Mutating a nanobody against the antirestriction protein ArdR

The target was the antirestriction protein ArdR from Burkholderiales, or possibly one domain of it, and the binder was a nanobody of 125 residues. Every structure and every effect on binding described here was predicted by computer, and none was measured.

Target sequence: MSLIDEARRWRQQWGYVGRGGVIVVFEGKAQGWVNELRNPERWQPGCVAFDEQGRSWTTIAGNERDGALMWLPNDPIKGE

Starting nanobody: QVQLVESGGGLVQTGGSLRLSCAASGRSISNYYMGWFRQAPGKEREFVSSINSNGGRTFYANSVKGRFTISRDNAKNTVYLQMNSLKAEDTAVYYCAAFLDRGDVSVSARYYDYWGQGTQVTVSS

Predicted starting complex, target first:
Amino acid sequence: MSLIDEARRWRQQWGYVGRGGVIVVFEGKAQGWVNELRNPERWQPGCVAFDEQGRSWTTIAGNERDGALMWLPNDPIKGE
Amino acid sequence: QVQLVESGGGLVQTGGSLRLSCAASGRSISNYYMGWFRQAPGKEREFVSSINSNGGRTFYANSVKGRFTISRDNAKNTVYLQMNSLKAEDTAVYYCAAFLDRGDVSVSARYYDYWGQGTQVTVSS
């Protein structure tokens, strides 16, 4: 199951379809829902957040002990 | 500041039941998202269950779903975990935790700002 499919499944399971926000996924498992991106330090590096439009961001920098330093937008790689 | 104190742990036989309590002080928990985590020796702390500030939403780890029930009584500033059908793998120190409820949901321990000292639950055959 792709990470975005896991996020969509979790939204359906817990009633977050149409509620906006993002689903945060870590190591293939949904970790929660937040209404907007903030507080990267509450997540360890390597979490991926998905909104309902399929945009995503990754927590980067920092470390596992102290949490991440930022949410980096994941831009699609375009050859076309 | 919120201070959390767990109680109700102990030794129980497989198949038995325990009810854990988490008494809060310093501030009302009526605006707080509350959770239960557990940690067995040599393992990472893991999510057990959580409940939003008004009790309208509850979440459970798959390993405890159908056996454990989280509830809260905001007038008593207390959160509960009813644990039924206990198994040996439920043996752990159980921690109560909290963060300010702004609508967010998280099973990640890092998301919680306040933690109790824990209560030991031991399940034996």

The site on ArdR took in a helix carrying Trp10 and Trp14, a strand from Lys29 to Val34, and loops that included Tyr16, Arg38, Arg42, Trp43 and Glu64. The nanobody met it through Arg57 and Phe59 of CDR2 and through CDR3, which held all the other positions mutated below. Numbering runs sequentially along each chain and follows no antibody scheme. Each mutant was built on and compared with the template, meaning the best design up to that point.

The first mutant combined Asp104Glu and Val107Met. Asp104 had rested against the target's Val34, hydrogen bonded to the Asn35 backbone and formed a salt bridge with Arg38. Val107 had lain against the target's Gln31, pairing with it backbone to backbone. This mutant was expected to bind ArdR more tightly than the starting design, and it became the template. Glu104 kept only the Val34 contact, while Met107 preserved the Gln31 interactions and also reached Trp10. A flexible methionine meeting an aromatic ring could explain the gain, though neither mutation was tried alone.

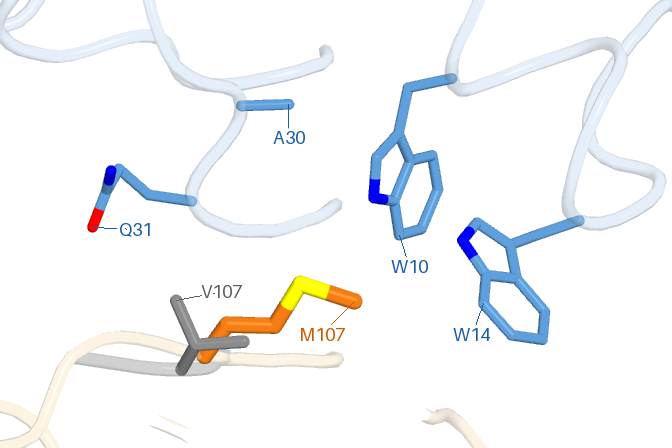
Val107Met near the target's Trp10, Trp14 and Gln31, with the old side chain in gray, the new one in orange and target residues in blue. Throughout, dashed lines are the polar contacts of just the one model drawn; the discussion ignores those that don't recur across predictions.

Next came Glu104Asp with Ala109Glu. Glu104 had touched the target's Val34, and Ala109 had made no lasting contact. The binder's predicted hold on the target was stronger, so both mutations were carried forward. Asp104 recovered the salt bridge with Arg38, while Glu109 still had no steady partner. The shorter acid probably placed its charge better, although a contribution from Glu109 could not be excluded.

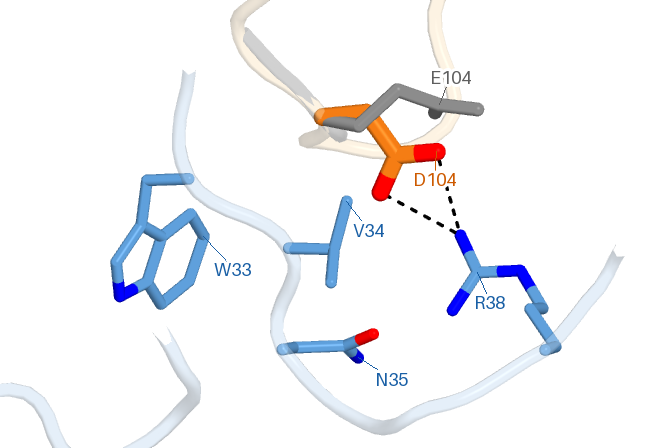
Glu104Asp beside the target's Val34, Asn35 and Arg38.

Arg110Glu changed a residue that had lain along the target's Arg42 and Trp43 and hydrogen bonded to the backbone of Glu64 and Arg65. Computed affinity sank far below the template's. Glu110 made none of those contacts and sat close to the target's Glu64, so lost packing and repulsion between the acids were the likely causes.

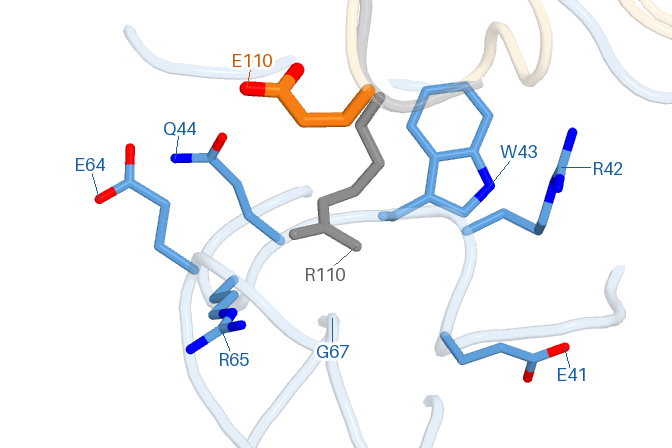
Arg110Glu among the target's Arg42, Trp43, Glu64 and Arg65.

Val105Pro was then paired with Arg110Lys. Val105 had touched the target's Trp10 and formed a backbone hydrogen bond with Trp33, and Arg110 had the contacts just described. In the prediction, this binder badly underperformed the template. It could not be placed reliably on the target, leaving no new contacts to read. Proline has no amide hydrogen and restricts the backbone, so it may have broken the pairing with the target's strand, but the lysine could have shared the blame.

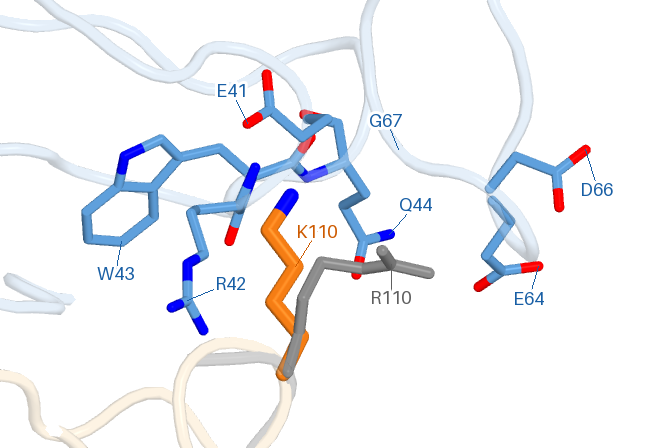
Arg110Lys, with the mutant laid onto the earlier design's pose, near the target's Arg42, Trp43 and Glu64.

Asp104Trp put a large aromatic where the aspartate had touched the target's Val34 and paired with Arg38. Here is what it did in the model: it lowered affinity. Trp104 lay against Val34 and Asn35 and hydrogen bonded to the latter, but the salt bridge was gone. Other contacts shifted too, with the binder's Arg57 and Phe59 leaving Tyr16, its Met107 leaving Trp10, and its framework Glu44 approaching the target's Glu64. The bulky ring seemed to have nudged the whole interface without making up for the lost charge pair.

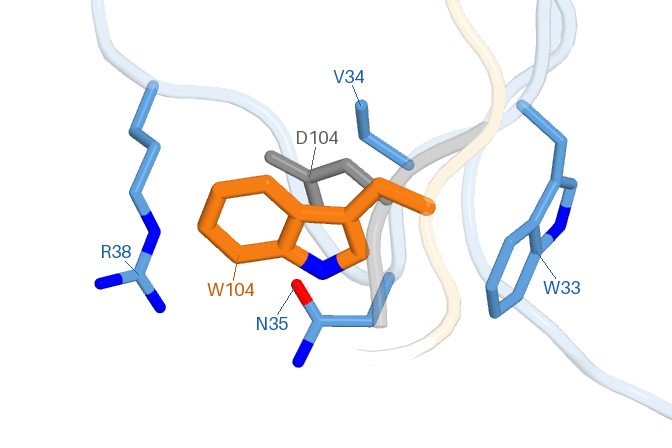
Asp104Trp next to the target's Val34, Asn35 and Arg38.

Arg110Leu removed the arginine that had leaned on the target's Arg42 and Trp43 and bonded to the backbone of Glu64 and Arg65. Of the template and this mutant, the better predicted binder was the mutant, which became the new template. Leu110 gave up those bonds, but nestled against Arg42, Trp43 and Gln44, and its backbone hydrogen bonded to Arg42. The binder's Ser108 also gained a bond to the Arg42 backbone and contact with Trp43, and its Tyr111 reached Val34, although Phe59 lost Tyr16. A compact nonpolar side chain probably let CDR3 settle closer to this target loop. Position 110 evidently did not need a positive charge.

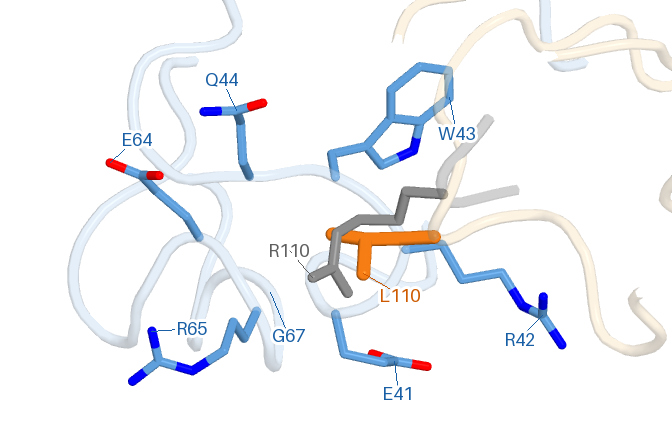
Arg110Leu with the target's Arg42, Trp43, Gln44 and Glu64.

The next mutant carried Arg57Met and Leu110His. Arg57 had hydrogen bonded to the target's Tyr16 and the Trp14 backbone, while sitting near the like charge of Arg19. Leu110 had fitted against Arg42, Trp43 and Gln44. The mutant was expected to bind less tightly than the template. Met57 touched Trp14 and Tyr16 without hydrogen bonds. His110 stayed on Arg42 but traded Trp43 and Gln44 for Asp66, Gly67 and bonds to the backbone of Glu64 and Arg65. Either the lost CDR2 bonds or the lost Trp43 packing could have been responsible.

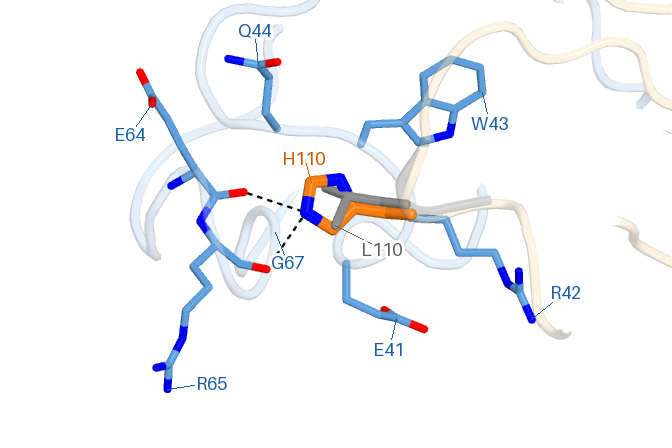
Leu110His amid the target's Arg42, Trp43, Glu64, Arg65 and Gly67.

Asp104Leu came together with Met107Ile. Asp104 had engaged the target's Val34 and Arg38, while Met107, in this template, had touched and paired with Gln31. The modelled hold on the target was much weaker, and no dependable arrangement of the complex emerged. Leucine could not form the salt bridge, and branched isoleucine might have fitted less easily than methionine, but the two effects could not be separated.

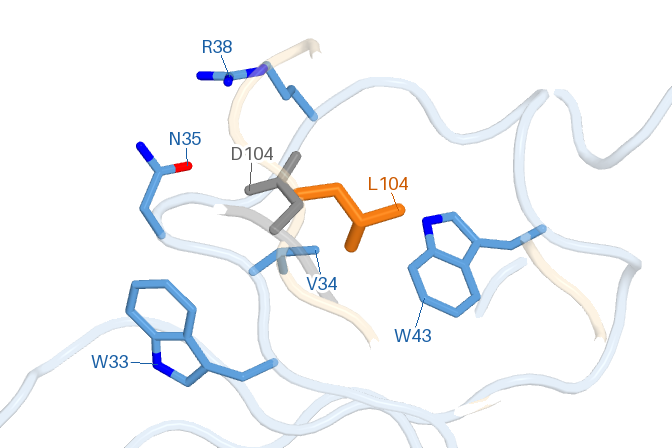
Asp104Leu near the target's Trp33, Val34 and Arg38.

Phe59His altered the CDR2 ring that had rested on the target's Trp10 and Trp14. Predicted affinity stayed about level with the template's, and the mutation was not kept. His59 retained both tryptophans and also touched and hydrogen bonded to Tyr16. Elsewhere, the binder's Lys65 picked up Trp14 while its Tyr111 lost Val34. Either ring seemed able to cover this aromatic patch, with gains and losses roughly cancelling.

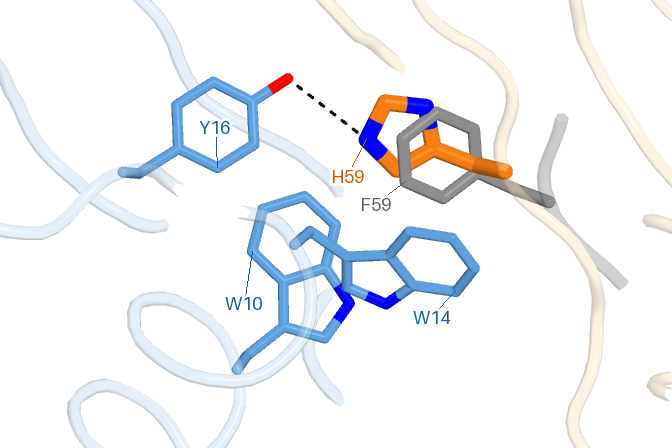
Phe59His facing the target's Trp10, Trp14 and Tyr16.

Gly103Tyr was combined with Tyr111Leu. Gly103 had only grazed the target's Trp33, whereas Tyr111 had lain against Val34, Arg42 and Trp43, with a backbone hydrogen bond to Arg42. This binder was computed to fall far short of the template, and its position on the target was uncertain. Leucine may have been too small to stand in for the ring, or replacing the glycine may have crowded or stiffened CDR3.

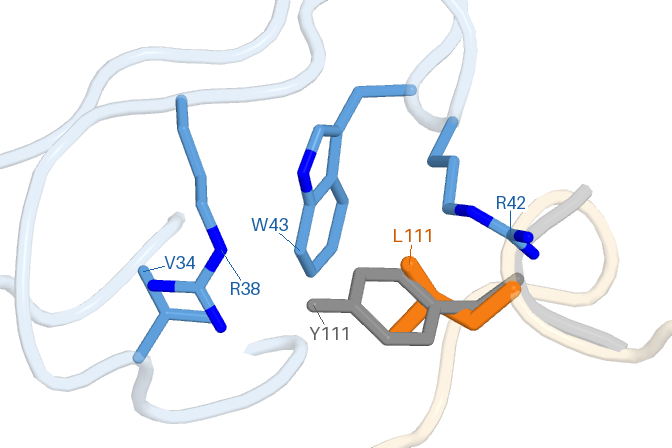
Tyr111Leu, with the mutant laid onto the earlier design's pose, by the target's Val34, Arg42 and Trp43.

Leu110Tyr and Tyr111Glu changed neighbors that had both gripped the target's Arg42 and Trp43, with Leu110 also touching Gln44 and Tyr111 touching Val34. The predicted effect was a steep drop in affinity, with no trustworthy binding geometry. An acid at 111 probably could not replace the aromatic packing, even with arginines nearby. The effect of Tyr110 by itself remained unknown.

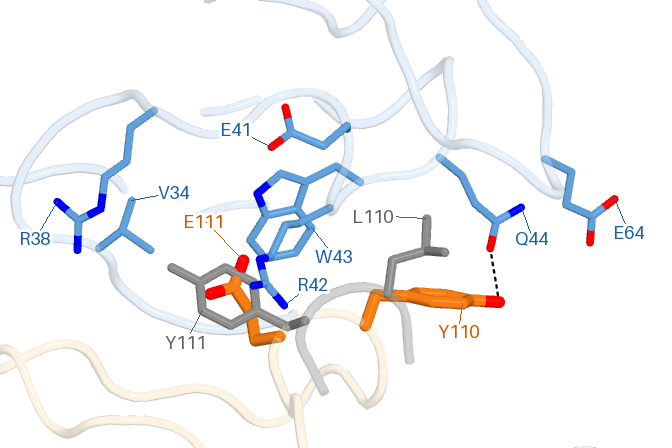
Leu110Tyr and Tyr111Glu alongside the target's Val34, Arg42, Trp43 and Gln44.

Tyr111Asp, on its own, replaced the ring that had spanned the target's Val34, Arg42 and Trp43. Between mutant and template, the better predicted binder was the template by a wide margin, and the mutant had no reliable placement. This time the loss belonged to position 111 alone. Together with the leucine and glutamate mutants, it suggested that this spot needed a broad, largely nonpolar surface.

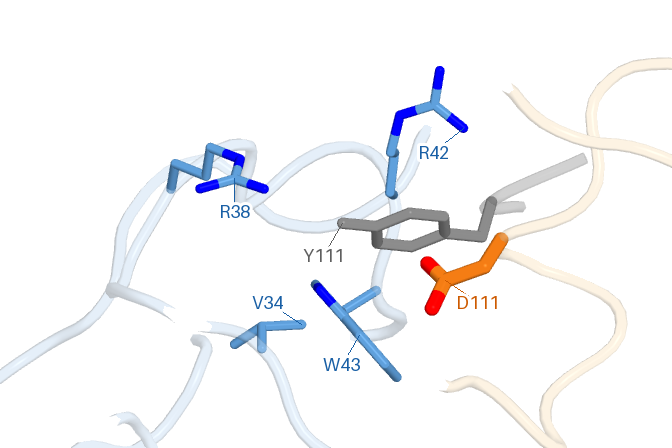
Tyr111Asp close to the target's Val34, Arg38, Arg42 and Trp43.

Asp104Glu was then tried with Tyr112Ile. Asp104 had contacted the target's Val34 and Arg38, and Tyr112 had just brushed Arg42. The mutant was expected to bind far less tightly than the template and yielded no convincing complex. Glu104 had been tolerated in the first mutant, so a lost salt bridge seemed an incomplete explanation. Tyr112 may have supported the shape of CDR3, though that was not tested separately.

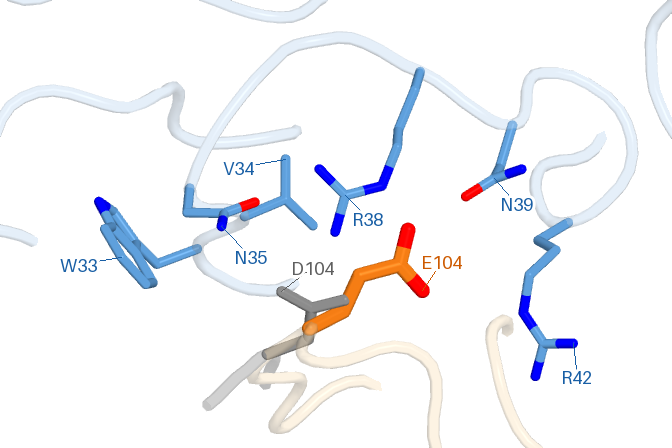
Asp104Glu in the vicinity of the target's Val34, Arg38 and Arg42.

Val105Leu lengthened a residue that had touched the target's Trp10 and Gly32 and paired with the Trp33 backbone. The binder's predicted hold was weaker. Leu105 kept all the same partners, so the contacts did not explain the result. Valine's preference for an extended backbone, or simply its smaller size, may have suited this position.

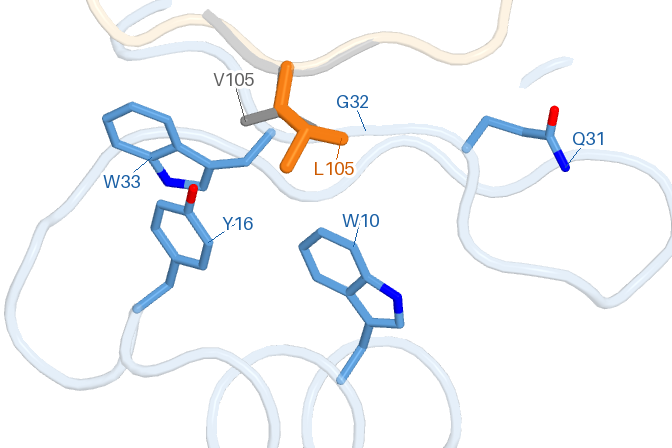
Val105Leu against the target's Trp10, Gly32 and Trp33.

Another mutant joined Asp104Tyr to Leu110His. Asp104 had met the target's Val34 and Arg38, and Leu110 had met Arg42, Trp43 and Gln44. Computed affinity fell far below the template's, and the binding mode was unresolved. An aromatic at 104 and histidine at 110 had each appeared in mutants predicted to be weaker, so their costs may have added up.

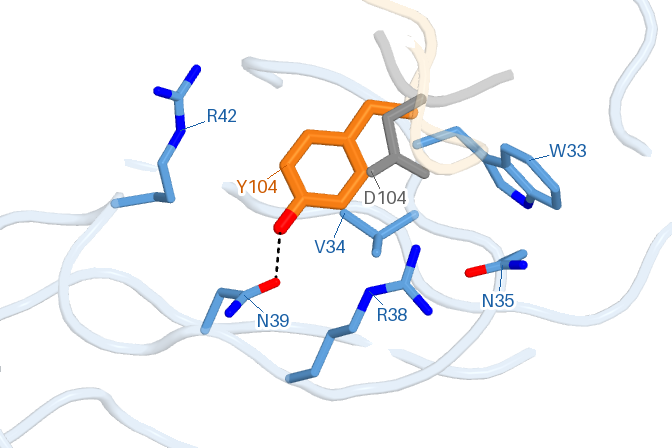
Asp104Tyr shown with the target's Val34, Asn35 and Arg38.

Ser108Tyr enlarged a small residue that had hydrogen bonded to the target's Arg42 backbone and touched Trp43. In the model, this binder greatly underperformed the template. Tyr108 spread over Gln31, Arg42, Trp43 and Gln44 and hydrogen bonded to Gln44, but lost the bond to the Arg42 backbone. The ring probably kept CDR3 from seating closely, despite touching more of the target.

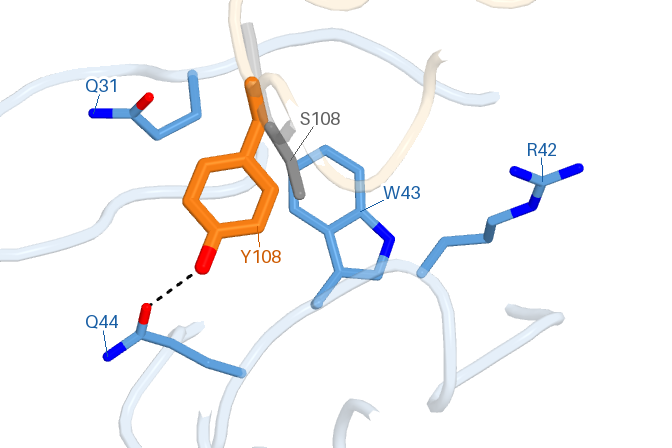
Ser108Tyr surrounded by the target's Gln31, Arg42, Trp43 and Gln44.

The best design overall was the template that emerged from Arg110Leu. It differed from the start by Val107Met, Ala109Glu and Arg110Leu, had a confidently modelled interface, and was predicted to bind far better than the starting nanobody.

Final sequence: QVQLVESGGGLVQTGGSLRLSCAASGRSISNYYMGWFRQAPGKEREFVSSINSNGGRTFYANSVKGRFTISRDNAKNTVYLQMNSLKAEDTAVYYCAAFLDRGDVSMSELYYDYWGQGTQVTVSS

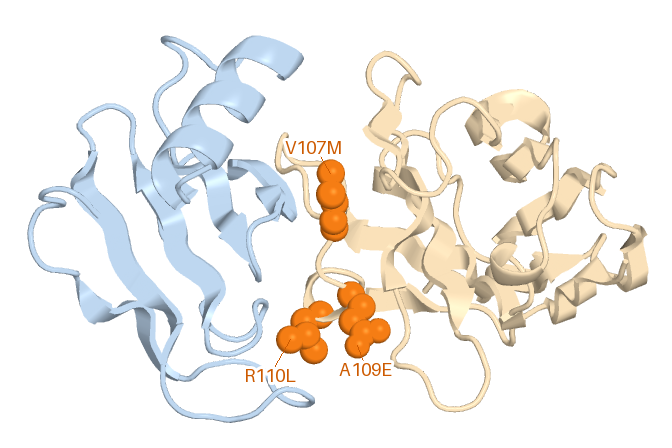
The whole final complex, with the target in pale blue, the binder in pale orange and side chains that differ from the start as orange spheres.

Against this target, the predictions favored a CDR3 that paired with the strand at Gln31 and Trp33 and fitted closely around Arg42 and Trp43. On the binder, that meant valine at 105, a small hydrogen-bonding serine at 108, nonpolar leucine at 110 and aromatic tyrosine at 111. They also favored a short acid at 104 for the target's Arg38, while the binder's Asp113, never varied, paired with Arg42. Met107 and Glu109 belonged to improved mutants, but neither was isolated. In CDR2, phenylalanine or histidine served at 59 against the target's tryptophans, and Arg57 supplied hydrogen bonds.

The predictions argued against acids at 110 or 111, bulky rings at 104 or 108, and leucine at 105. Proline at 105 and changes at 103 or 112 were suspect as well, though seen only in double mutants. Extra contacts were no guarantee of better predicted binding when they came at the cost of the Arg38 salt bridge or the close fit against Arg42 and Trp43.